Target, an (S)-ureidoglycine aminohydrolase cupin domain-containing protein from Agaricales (possibly one domain of it): MRLRNWKETVAPTIEDTLRDVHPHTLEEGFHWYAPPGQHVWIKCGDEEGKNVKWRQGTIGGEGDMVFCPMGPFRTYEVYYTVKRKEYKVLMTPGLQPELKPDTPEVRELLRQDGVFI

Starting binder, a 121-residue nanobody (VHH): EVQLVESGGGLVQPGGSLRLSCAASGFTFSGTIMAWYRQAPGKGRELVAGISDELITYYADSVKGRFTISRDNAKNTLYLQMNSLRPEDTAVYYCAALRRDYVTGGLILHWGQGTLVTVSS

Structure prediction before any mutation:
């Protein structure tokens, strides 16, 4: 199966989630279907927008579809915790490289970036 | 503060037309992706049409050829021309602005209060 990143992909529809594909870098977008309860990584700051880093998160469910020039995209509710407080954001896999699935391949990229000890 | 105020809803017969307007303030309208959503009674909210800052448009299949989205950047106003209306178009129509949250990198949809469109004989 040919690996794709979001810069090379036309992402026109909700069903444009690619299974069994993973990103080669943390900077590239990556399309996938994110079922409720899926563990993810999100690059985000604290409540003041400081201390930006990769944090663990969980998919809560689907949000509203959004339009952008590349087409409509499925959004997901992403829950994460900073200083014991839970936050929720809407994100679109593929367009936003700050969201990654929690997979062995992504964990290796994070380790190379210094995220794991 | 972001404000979106819809107007132009009402009761119309099947086959009729309505034009919805959305007055926007509190953000740079001309650089913002705008959209219309609708929510019928007992159903989820759905994306109807969208328009980018560069005037690239999108339409849901259910409205293609009948609805036209447009914007007037000089008046900070978004429009939806609805022609050949059908009973299944009955819904509350919402104006929305898509923005990116610089703190989280996430997406934010700002919503208006909605305007009711009823298509009935």
């Amino acid at each position: 199966m040919r690996l794709r990143n979001w810069k090379e992909t036309v992402a026109p529809t909700i069903e444009d989630t690619l299974r069994d594909v993973h990103p080669h870098t943390l900077e590239e977008g990556f399309h996938w279907y994110a079922p409720p309860g899926q563990h993810v990584w999100i690059k985000c700051g604290d409540e003041e927008g400081k201390n930006v880093k990769w944090r663990q998160g969980t998919i809560g469910g689907e949000g509203d579809m959004v339009f952008c020039p590349m087409g409509p995209f499925r959004t997901y509710e992403v829950y994460y915790t900073v200083k014991r407080k839970e936050y929720k954001v809407l994100m679109t896999p593929g367009l936003q490289p700050e969201l990654k699935p929690d997979t062995p391949e992504v964990r290796e990229l994070l380790r190379q970036d210094g995220v794991f000890i | 503060e972001v404000q979106l105020v819809e107007s132009g809803g009402g009761l119309v017969q099947p086959g009729g037309s309505l034009r919805l307007s959305c007055a926007a303030s509190g953000f740079t309208f001309s650089g913002t992706i705008m959209a219309w959503y609708r929510q019928a009674p007992g159903k989820g909210r759905e994306l109807v049409a969208g328009i980018s800052d560069e005037l690239i448009t999108y339409y849901a299949d259910s409205v293609k050829g009948r609805f036209t989205i447009s914007r007037d950047n000089a008046k900070n106003t978004l429009y939806l021309q609805m022609n050949s209306l059908r009973p299944e178009d009955t819904a509350v129509y919402y104006c929305a602005a898509l923005r990116r949250d610089y703190v989280t990198g996430g997406l934010i949809l700002h919503w208006g209060q909605g305007t009711l469109v009823t298509v009935s004989s």

The site combines target strands and loops. In the starting design, the binder's CDR1, CDR2 and framework meet the target loop running from Asp64 to Pro72. CDR3 touches that loop too, and reaches target Gly49, Val89, Leu90, Gln96 and Glu98.

Nothing here is measured in a lab: all structures and outcomes are computer predictions. Numbering is sequential along each chain, not by an antibody scheme, and residues belong to the binder unless marked as the target's.

## Step 1

Q: In CDR3, Val103 rests against target Gly49, and Thr104 against target Val89. Is Val103→Arg/Thr104→Ile a help, a hindrance or neither for binding?

A: A predicted help, and the variant becomes the running best. Arg103 keeps the contact with target Gly49 and adds a backbone-to-backbone hydrogen bond with target Gly45, while Ile104 only grazes target Cys44, Gly45, Tyr80 and Val89. The new bond may anchor the loop, but this step cannot separate the two mutations.

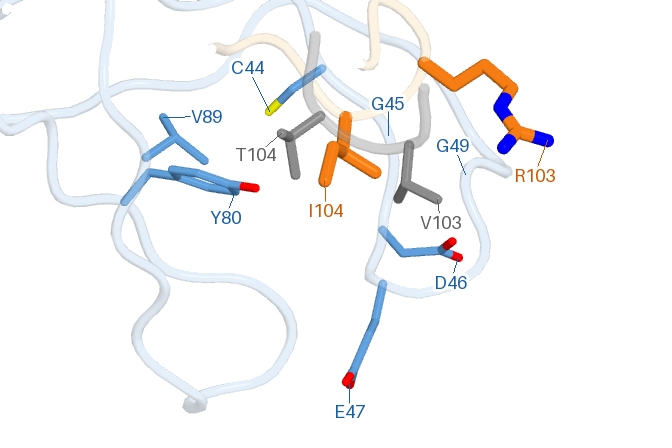
Val103→Arg/Thr104→Ile, with old side chains in gray, new ones in orange and target residues, including Gly45, Gly49 and Val89, in blue. Throughout, dashed lines are the polar contacts of just the one model drawn; the text follows the consensus of the predictions, so the two can differ.

## Step 2

Q: Tyr58 in CDR2 lies against target Phe67 and Pro72, while Gly105 in CDR3 has no steady contact. Can the Tyr58→Met/Gly105→Phe variant out-bind the running best?

A: No, it is predicted to fall far short. No reliable bound arrangement emerges. Losing the aromatic ring, crowding the glycine position or both could be responsible.

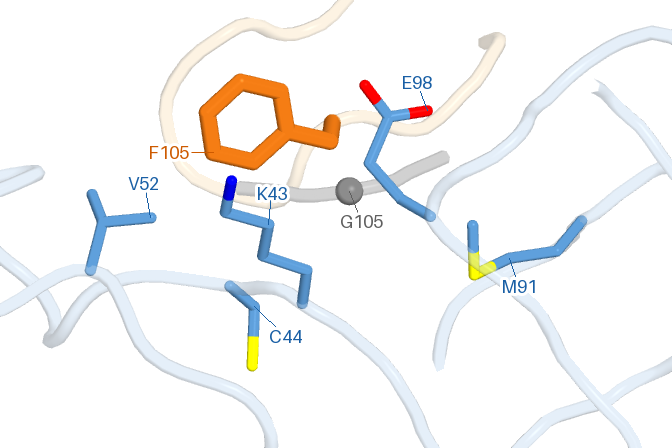
Gly105→Phe with target Lys43, Cys44, Val52, Met91 and Glu98.

## Step 3

Q: Ile104 in CDR3 skims target Cys44, Gly45, Tyr80 and Val89. Does the Ile104→Thr variant lose affinity?

A: No, it gains predicted affinity and is carried forward. The restored threonine settles against target Ile42, Cys44, Tyr80 and Val89, probably because a smaller, partly polar side chain fits better there. The running best now differs from the start only by Val103→Arg, which shows that this mutation is favorable by itself.

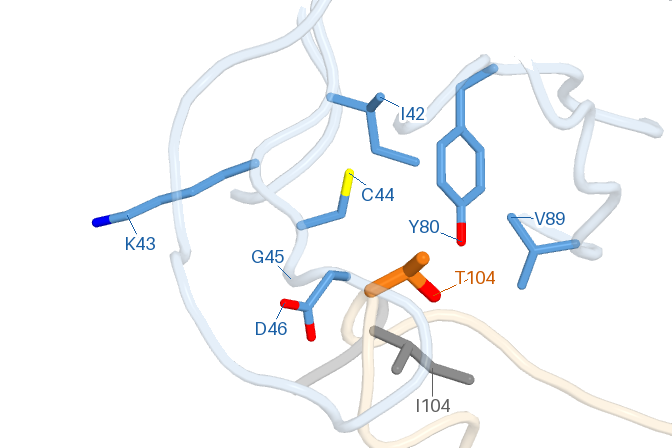
Ile104→Thr with target Ile42, Cys44, Tyr80 and Val89.

## Step 4

Q: Arg103 bonds to the backbone of target Gly45 and now leans on target Glu47, while Thr104 occupies the pocket just described. Is Arg103→Ile/Thr104→Ser tolerated without loss of affinity?

A: No, computed affinity is lost. Ile103 still meets target Glu47 but lacks the backbone bond, and Ser104 retains only target Val89. Either the missing bond or the missing threonine methyl group could explain the drop.

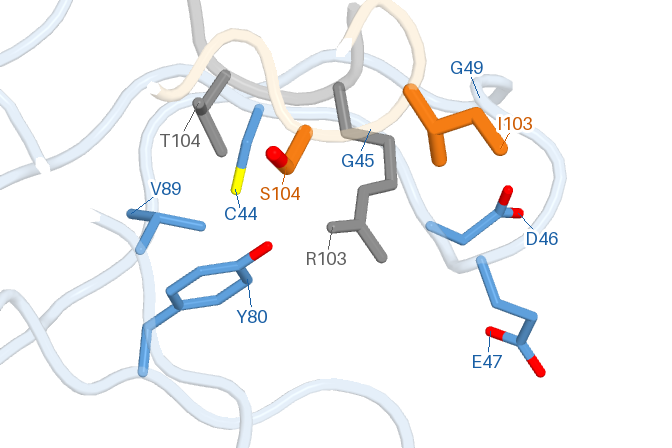
Arg103→Ile/Thr104→Ser with target Gly45, Glu47, Tyr80 and Val89.

## Step 5

Q: Ile33 in CDR1 touches target Phe67 and Cys68. Imagine a binder that differs from the running best only by Ile33→Phe. How would its affinity compare?

A: Predicted affinity is comparable, so Ile33 stays. The ring keeps target Phe67 and trades target Cys68 for Trp6, Lys7 and Pro69. Binder Asp53 gains a salt bridge to target Lys7, while Leu109 leaves target Val66. The gains and losses may cancel.

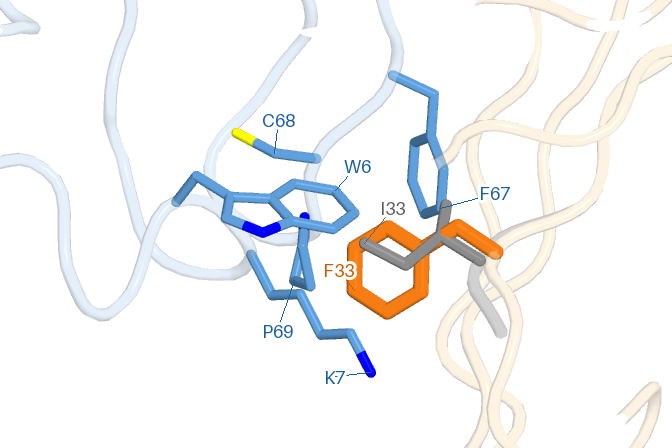
Ile33→Phe with target Trp6, Lys7, Phe67, Cys68 and Pro69.

## Step 6

Q: Gly50 in CDR2 brushes target Phe67, and Leu98 in CDR3 sits against target Val66. What is your verdict on Gly50→Tyr/Leu98→Asp: help, hindrance or neither?

A: A large predicted hindrance, leaving no dependable model of the complex. Tyrosine may be too bulky, and aspartate would put a charge against a hydrophobic valine, but their effects cannot be told apart here.

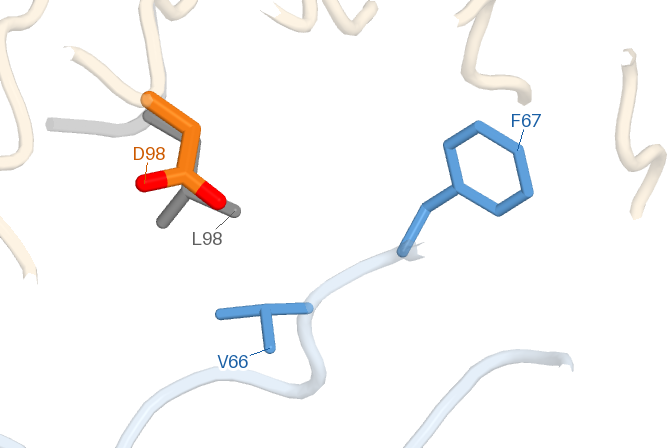
Leu98→Asp, overlaid on the earlier design's pose, with target Val66 and Phe67.

## Step 7

Q: Gly105 in CDR3 now makes faint contact with target Gln96. Can the Gly105→Leu variant out-bind the running best?

A: No, its modelled binding falls short. Leu105 makes a backbone hydrogen bond to target Gln96 and lies against target Glu98, so the contacts do not explain the loss. The loop may need glycine's backbone freedom.

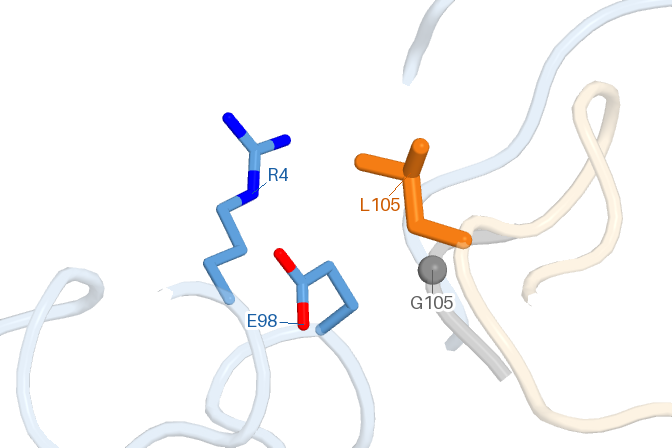
Gly105→Leu with target Arg4 and Glu98.

## Step 8

Q: Thr57 in CDR2 only just reaches target Phe67. Does the Thr57→Leu variant lose affinity?

A: No, predicted affinity is preserved, though the mutation is not kept. Leucine makes the same marginal contact, suggesting that this side chain contributes little.

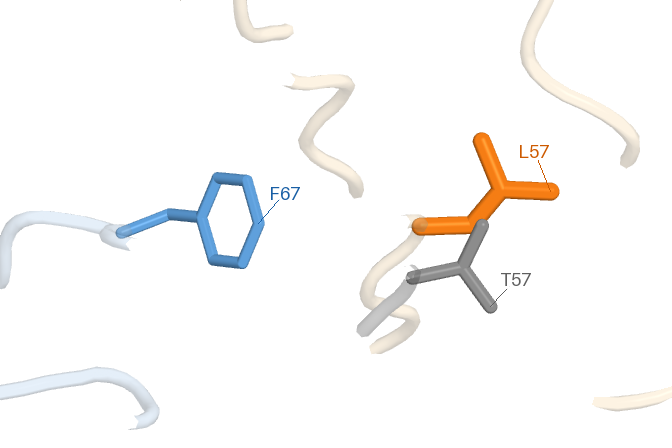
Thr57→Leu with target Phe67.

## Step 9

Q: The ring of Tyr58 lies against target Phe67 and Pro72. Is Tyr58→Leu tolerated without loss of affinity?

A: No, predicted affinity falls sharply, and the binder cannot be placed with confidence. Leucine is hydrophobic but probably cannot replace a flat aromatic face, which pairs well with phenylalanine and proline rings.

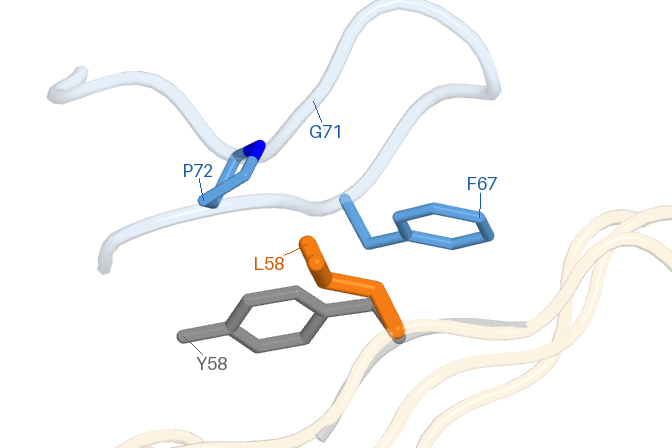
Tyr58→Leu, overlaid on the earlier design's pose, with target Phe67 and Pro72.

## Step 10

Q: In CDR3, Arg99 has no lasting target contact, while Arg103 engages target Gly45 and Glu47. Imagine the running best with only Arg99→Leu/Arg103→Val changed. How would its affinity compare?

A: Much lower affinity is expected. Leu99 also finds no steady partner. Val103 loses the backbone bond and merely skims the target loop from Gly45 to Gly49, and Thr104 slips off target Ile42 and Cys44. This fits the earlier advantage of arginine at 103, although replacing Arg99 may also disturb CDR3.

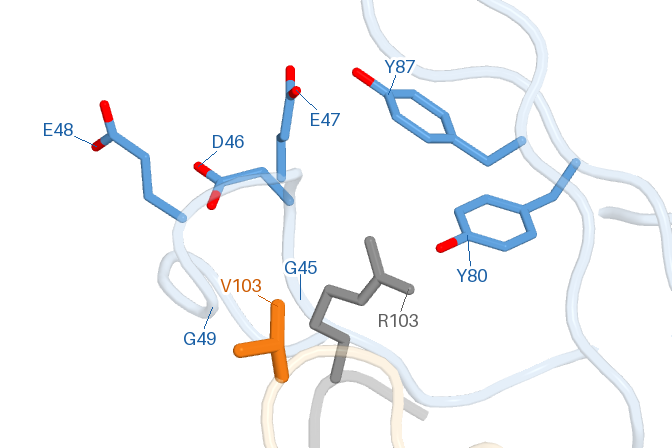
Arg103→Val with target Gly45 through Gly49, Tyr80 and Tyr87.

## Step 11

Q: Thr104 nestles among target Ile42, Cys44, Tyr80 and Val89. Would you call Thr104→Glu a help, a hindrance or neither?

A: A severe hindrance to predicted binding, with no trustworthy placement of the binder. A longer, charged side chain is likely a poor match for this mostly hydrophobic pocket, where even isoleucine does worse than threonine.

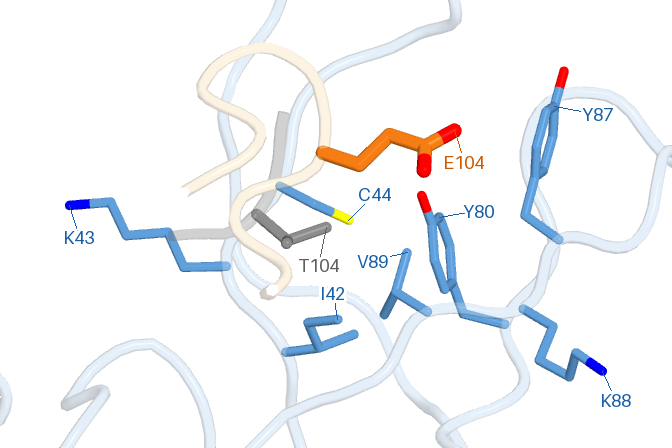
Thr104→Glu with target Ile42, Cys44, Tyr80, Tyr87 and Val89.

## Step 12

Q: Gly50 in CDR2 lies just within reach of target Phe67. Can the Gly50→Ile variant out-bind the running best?

A: No, it falls far short in the prediction, and its bound position is uncertain. Having no side chain, glycine probably leaves room for target Phe67. That would also fit the result with tyrosine in step 6.

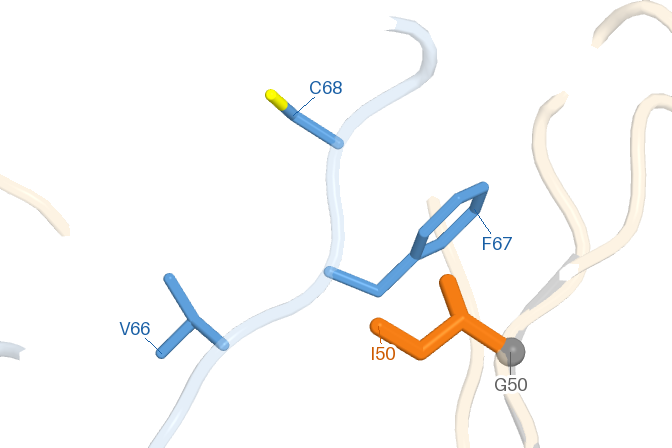
Gly50→Ile, overlaid on the earlier design's pose, with target Val66, Phe67 and Cys68.

## Step 13

Q: Leu107 in CDR3 touches target Phe73 and shares a backbone-to-backbone hydrogen bond with target Leu90. Does the Leu107→Met variant lose affinity?

A: Yes, a great deal of computed affinity is lost, and no convincing complex forms. Flexible, unbranched methionine may brace this segment less well, but there are no contacts to explain so large an effect from so mild a swap.

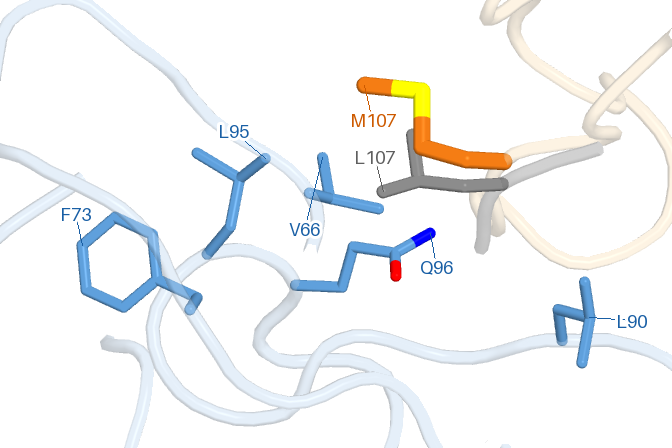
Leu107→Met with target Val66, Phe73, Leu90, Leu95 and Gln96.

## Step 14

Q: Glu54 in CDR2 has no consistent partner on the target. Is Glu54→Ser tolerated without loss of affinity?

A: Yes, predicted affinity is essentially unchanged, and Glu54 stays. Serine finds no partner either, so the charge seems dispensable. Thr104 loses its contact with target Val89 at no evident cost.

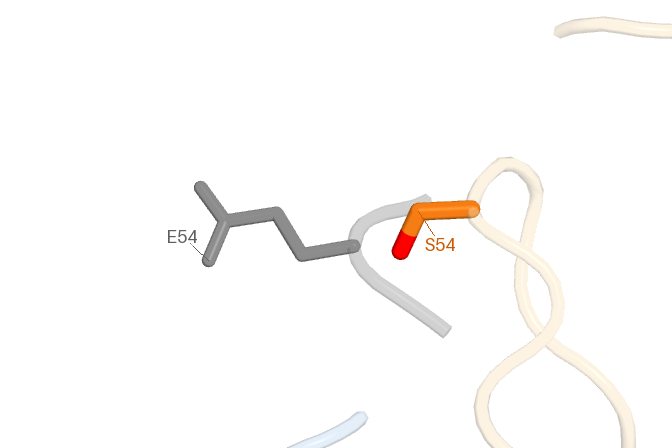
Glu54→Ser, with no target residue near enough to draw.

## Step 15

Q: Ile56 in CDR2 rests on target Pro69. Imagine a version that differs only by Ile56→Val. How would its affinity compare?

A: Modelled affinity is roughly unchanged, and the mutation is not adopted. Valine still reaches target Pro69, so isoleucine's extra carbon appears unnecessary.

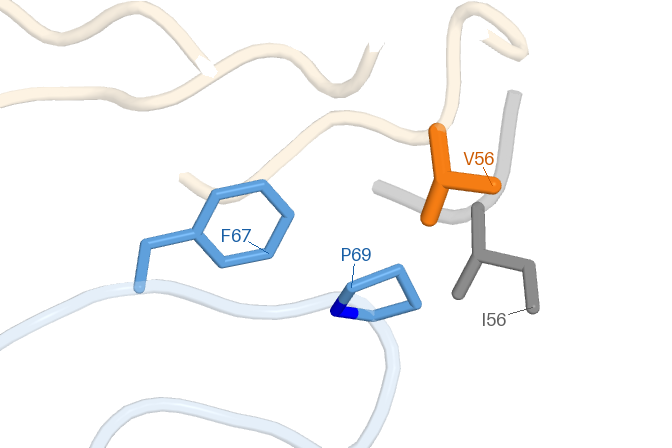
Ile56→Val with target Phe67 and Pro69.

## Step 16

Q: Tyr58 spans target Phe67 and Pro72. What is your verdict on Tyr58→Val: help, hindrance or neither?

A: A major predicted hindrance, with no well-defined binding arrangement. Short, branched valine presumably cannot cover both target rings and, like leucine, has no aromatic face.

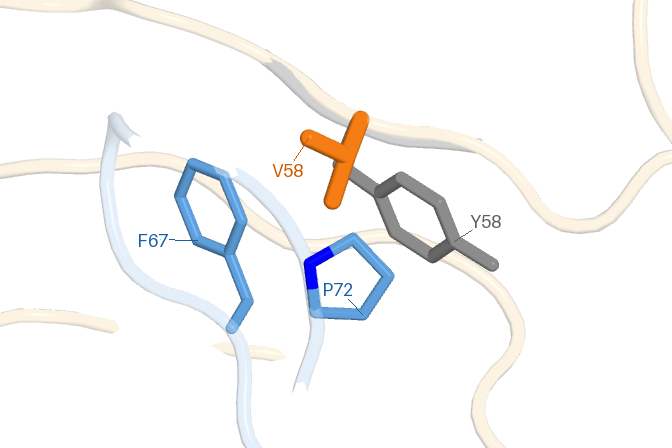
Tyr58→Val, overlaid on the earlier design's pose, with target Phe67 and Pro72.

## Step 17

Q: Tyr58→Trp changes the same CDR2 residue beside target Phe67 and Pro72. Can this variant out-bind the running best?

A: No, it ties in predicted binding, so tyrosine remains. Tryptophan keeps both contacts, supporting the idea that this position needs an aromatic ring. Ile33 and Leu98 also reach target Trp6, and Asp53 forms a salt bridge with target Lys7, without net benefit.

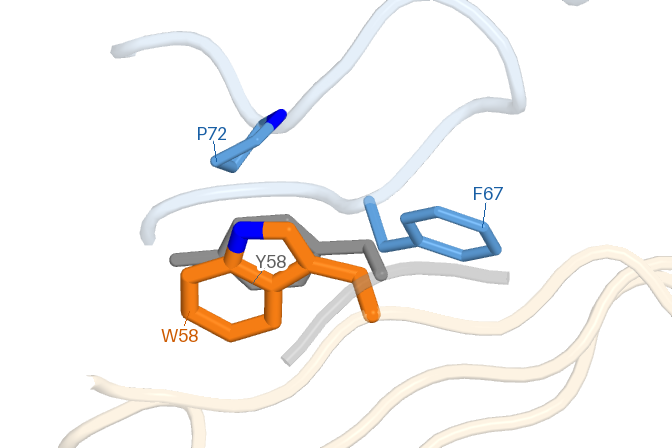
Tyr58→Trp with target Phe67 and Pro72.

## Step 18

Q: Leu107 meets target Phe73 with its side chain and target Leu90 with its backbone. Does the Leu107→Phe variant lose affinity?

A: No, it gains predicted affinity and becomes the running best. Phe107 keeps the backbone bond and lies against target Val66 in place of target Phe73. A broad, rigid ring may fill this hydrophobic patch better than leucine or methionine does.

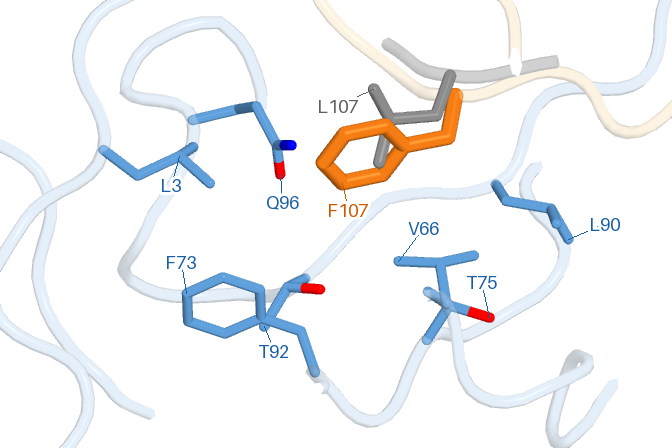
Leu107→Phe with target Val66, Phe73, Thr75, Leu90 and Thr92.

## Step 19

Q: Thr57 in CDR2 makes glancing contact with target Phe67. Is Thr57→Phe tolerated without loss of affinity?

A: Yes, computed affinity is about the same, and Thr57 is retained. Even this large ring only grazes target Phe67, so the side chain probably points away from the interface.

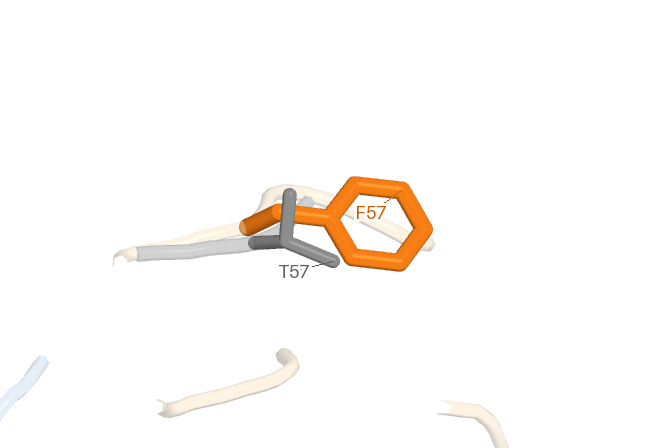
Thr57→Phe, with no target residue near enough to draw.

## What the predictions favor

The overall best design carries Val103→Arg/Leu107→Phe and is predicted to bind far better than the start, with a confidently modelled interface.

Final sequence: EVQLVESGGGLVQPGGSLRLSCAASGFTFSGTIMAWYRQAPGKGRELVAGISDELITYYADSVKGRFTISRDNAKNTLYLQMNSLRPEDTAVYYCAALRRDYRTGGFILHWGQGTLVTVSS

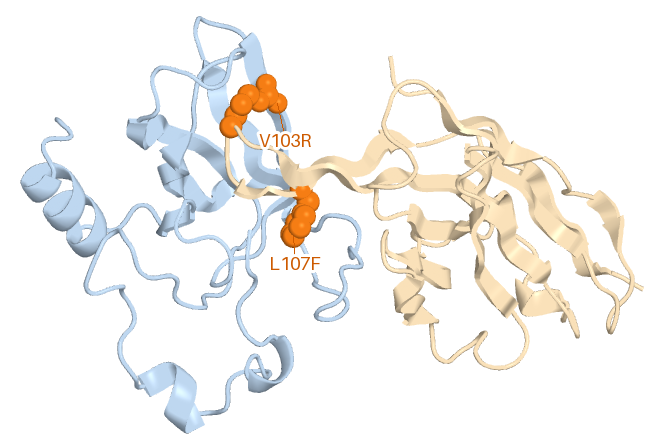
The whole final complex, with the target in pale blue, the binder in pale orange and the Val103→Arg/Leu107→Phe side chains as orange spheres.

In CDR3, the predictions favor arginine at 103, which bonds through its backbone to target Gly45 and lies against target Glu47 and Tyr87. At 104 they favor compact threonine for the pocket of target Ile42, Cys44, Tyr80 and Val89. At 107 they favor phenylalanine, with its ring on target Val66 and its backbone paired with target Leu90.

In CDR2, they favor tyrosine or tryptophan at 58 against target Phe67 and Pro72, with glycine at 50. Positions 54, 56 and 57, and 33 in CDR1, accept the mutations tried without gain.

The best design also keeps Leu47, Leu98 and Leu109 on the hydrophobic stretch from target Met65 to Phe67. Binder Tyr37 bonds to the backbone of target Met65, and Arg45 and Trp111 meet target Asp64. None of these is mutated alone, so their importance is inferred from contacts.

The predictions argue against non-aromatic residues at 58, bulk at 50 or 105, isoleucine or glutamate at 104, and methionine at 107. They favor side chains whose shape suits the site, and extra contacts alone do not ensure a gain.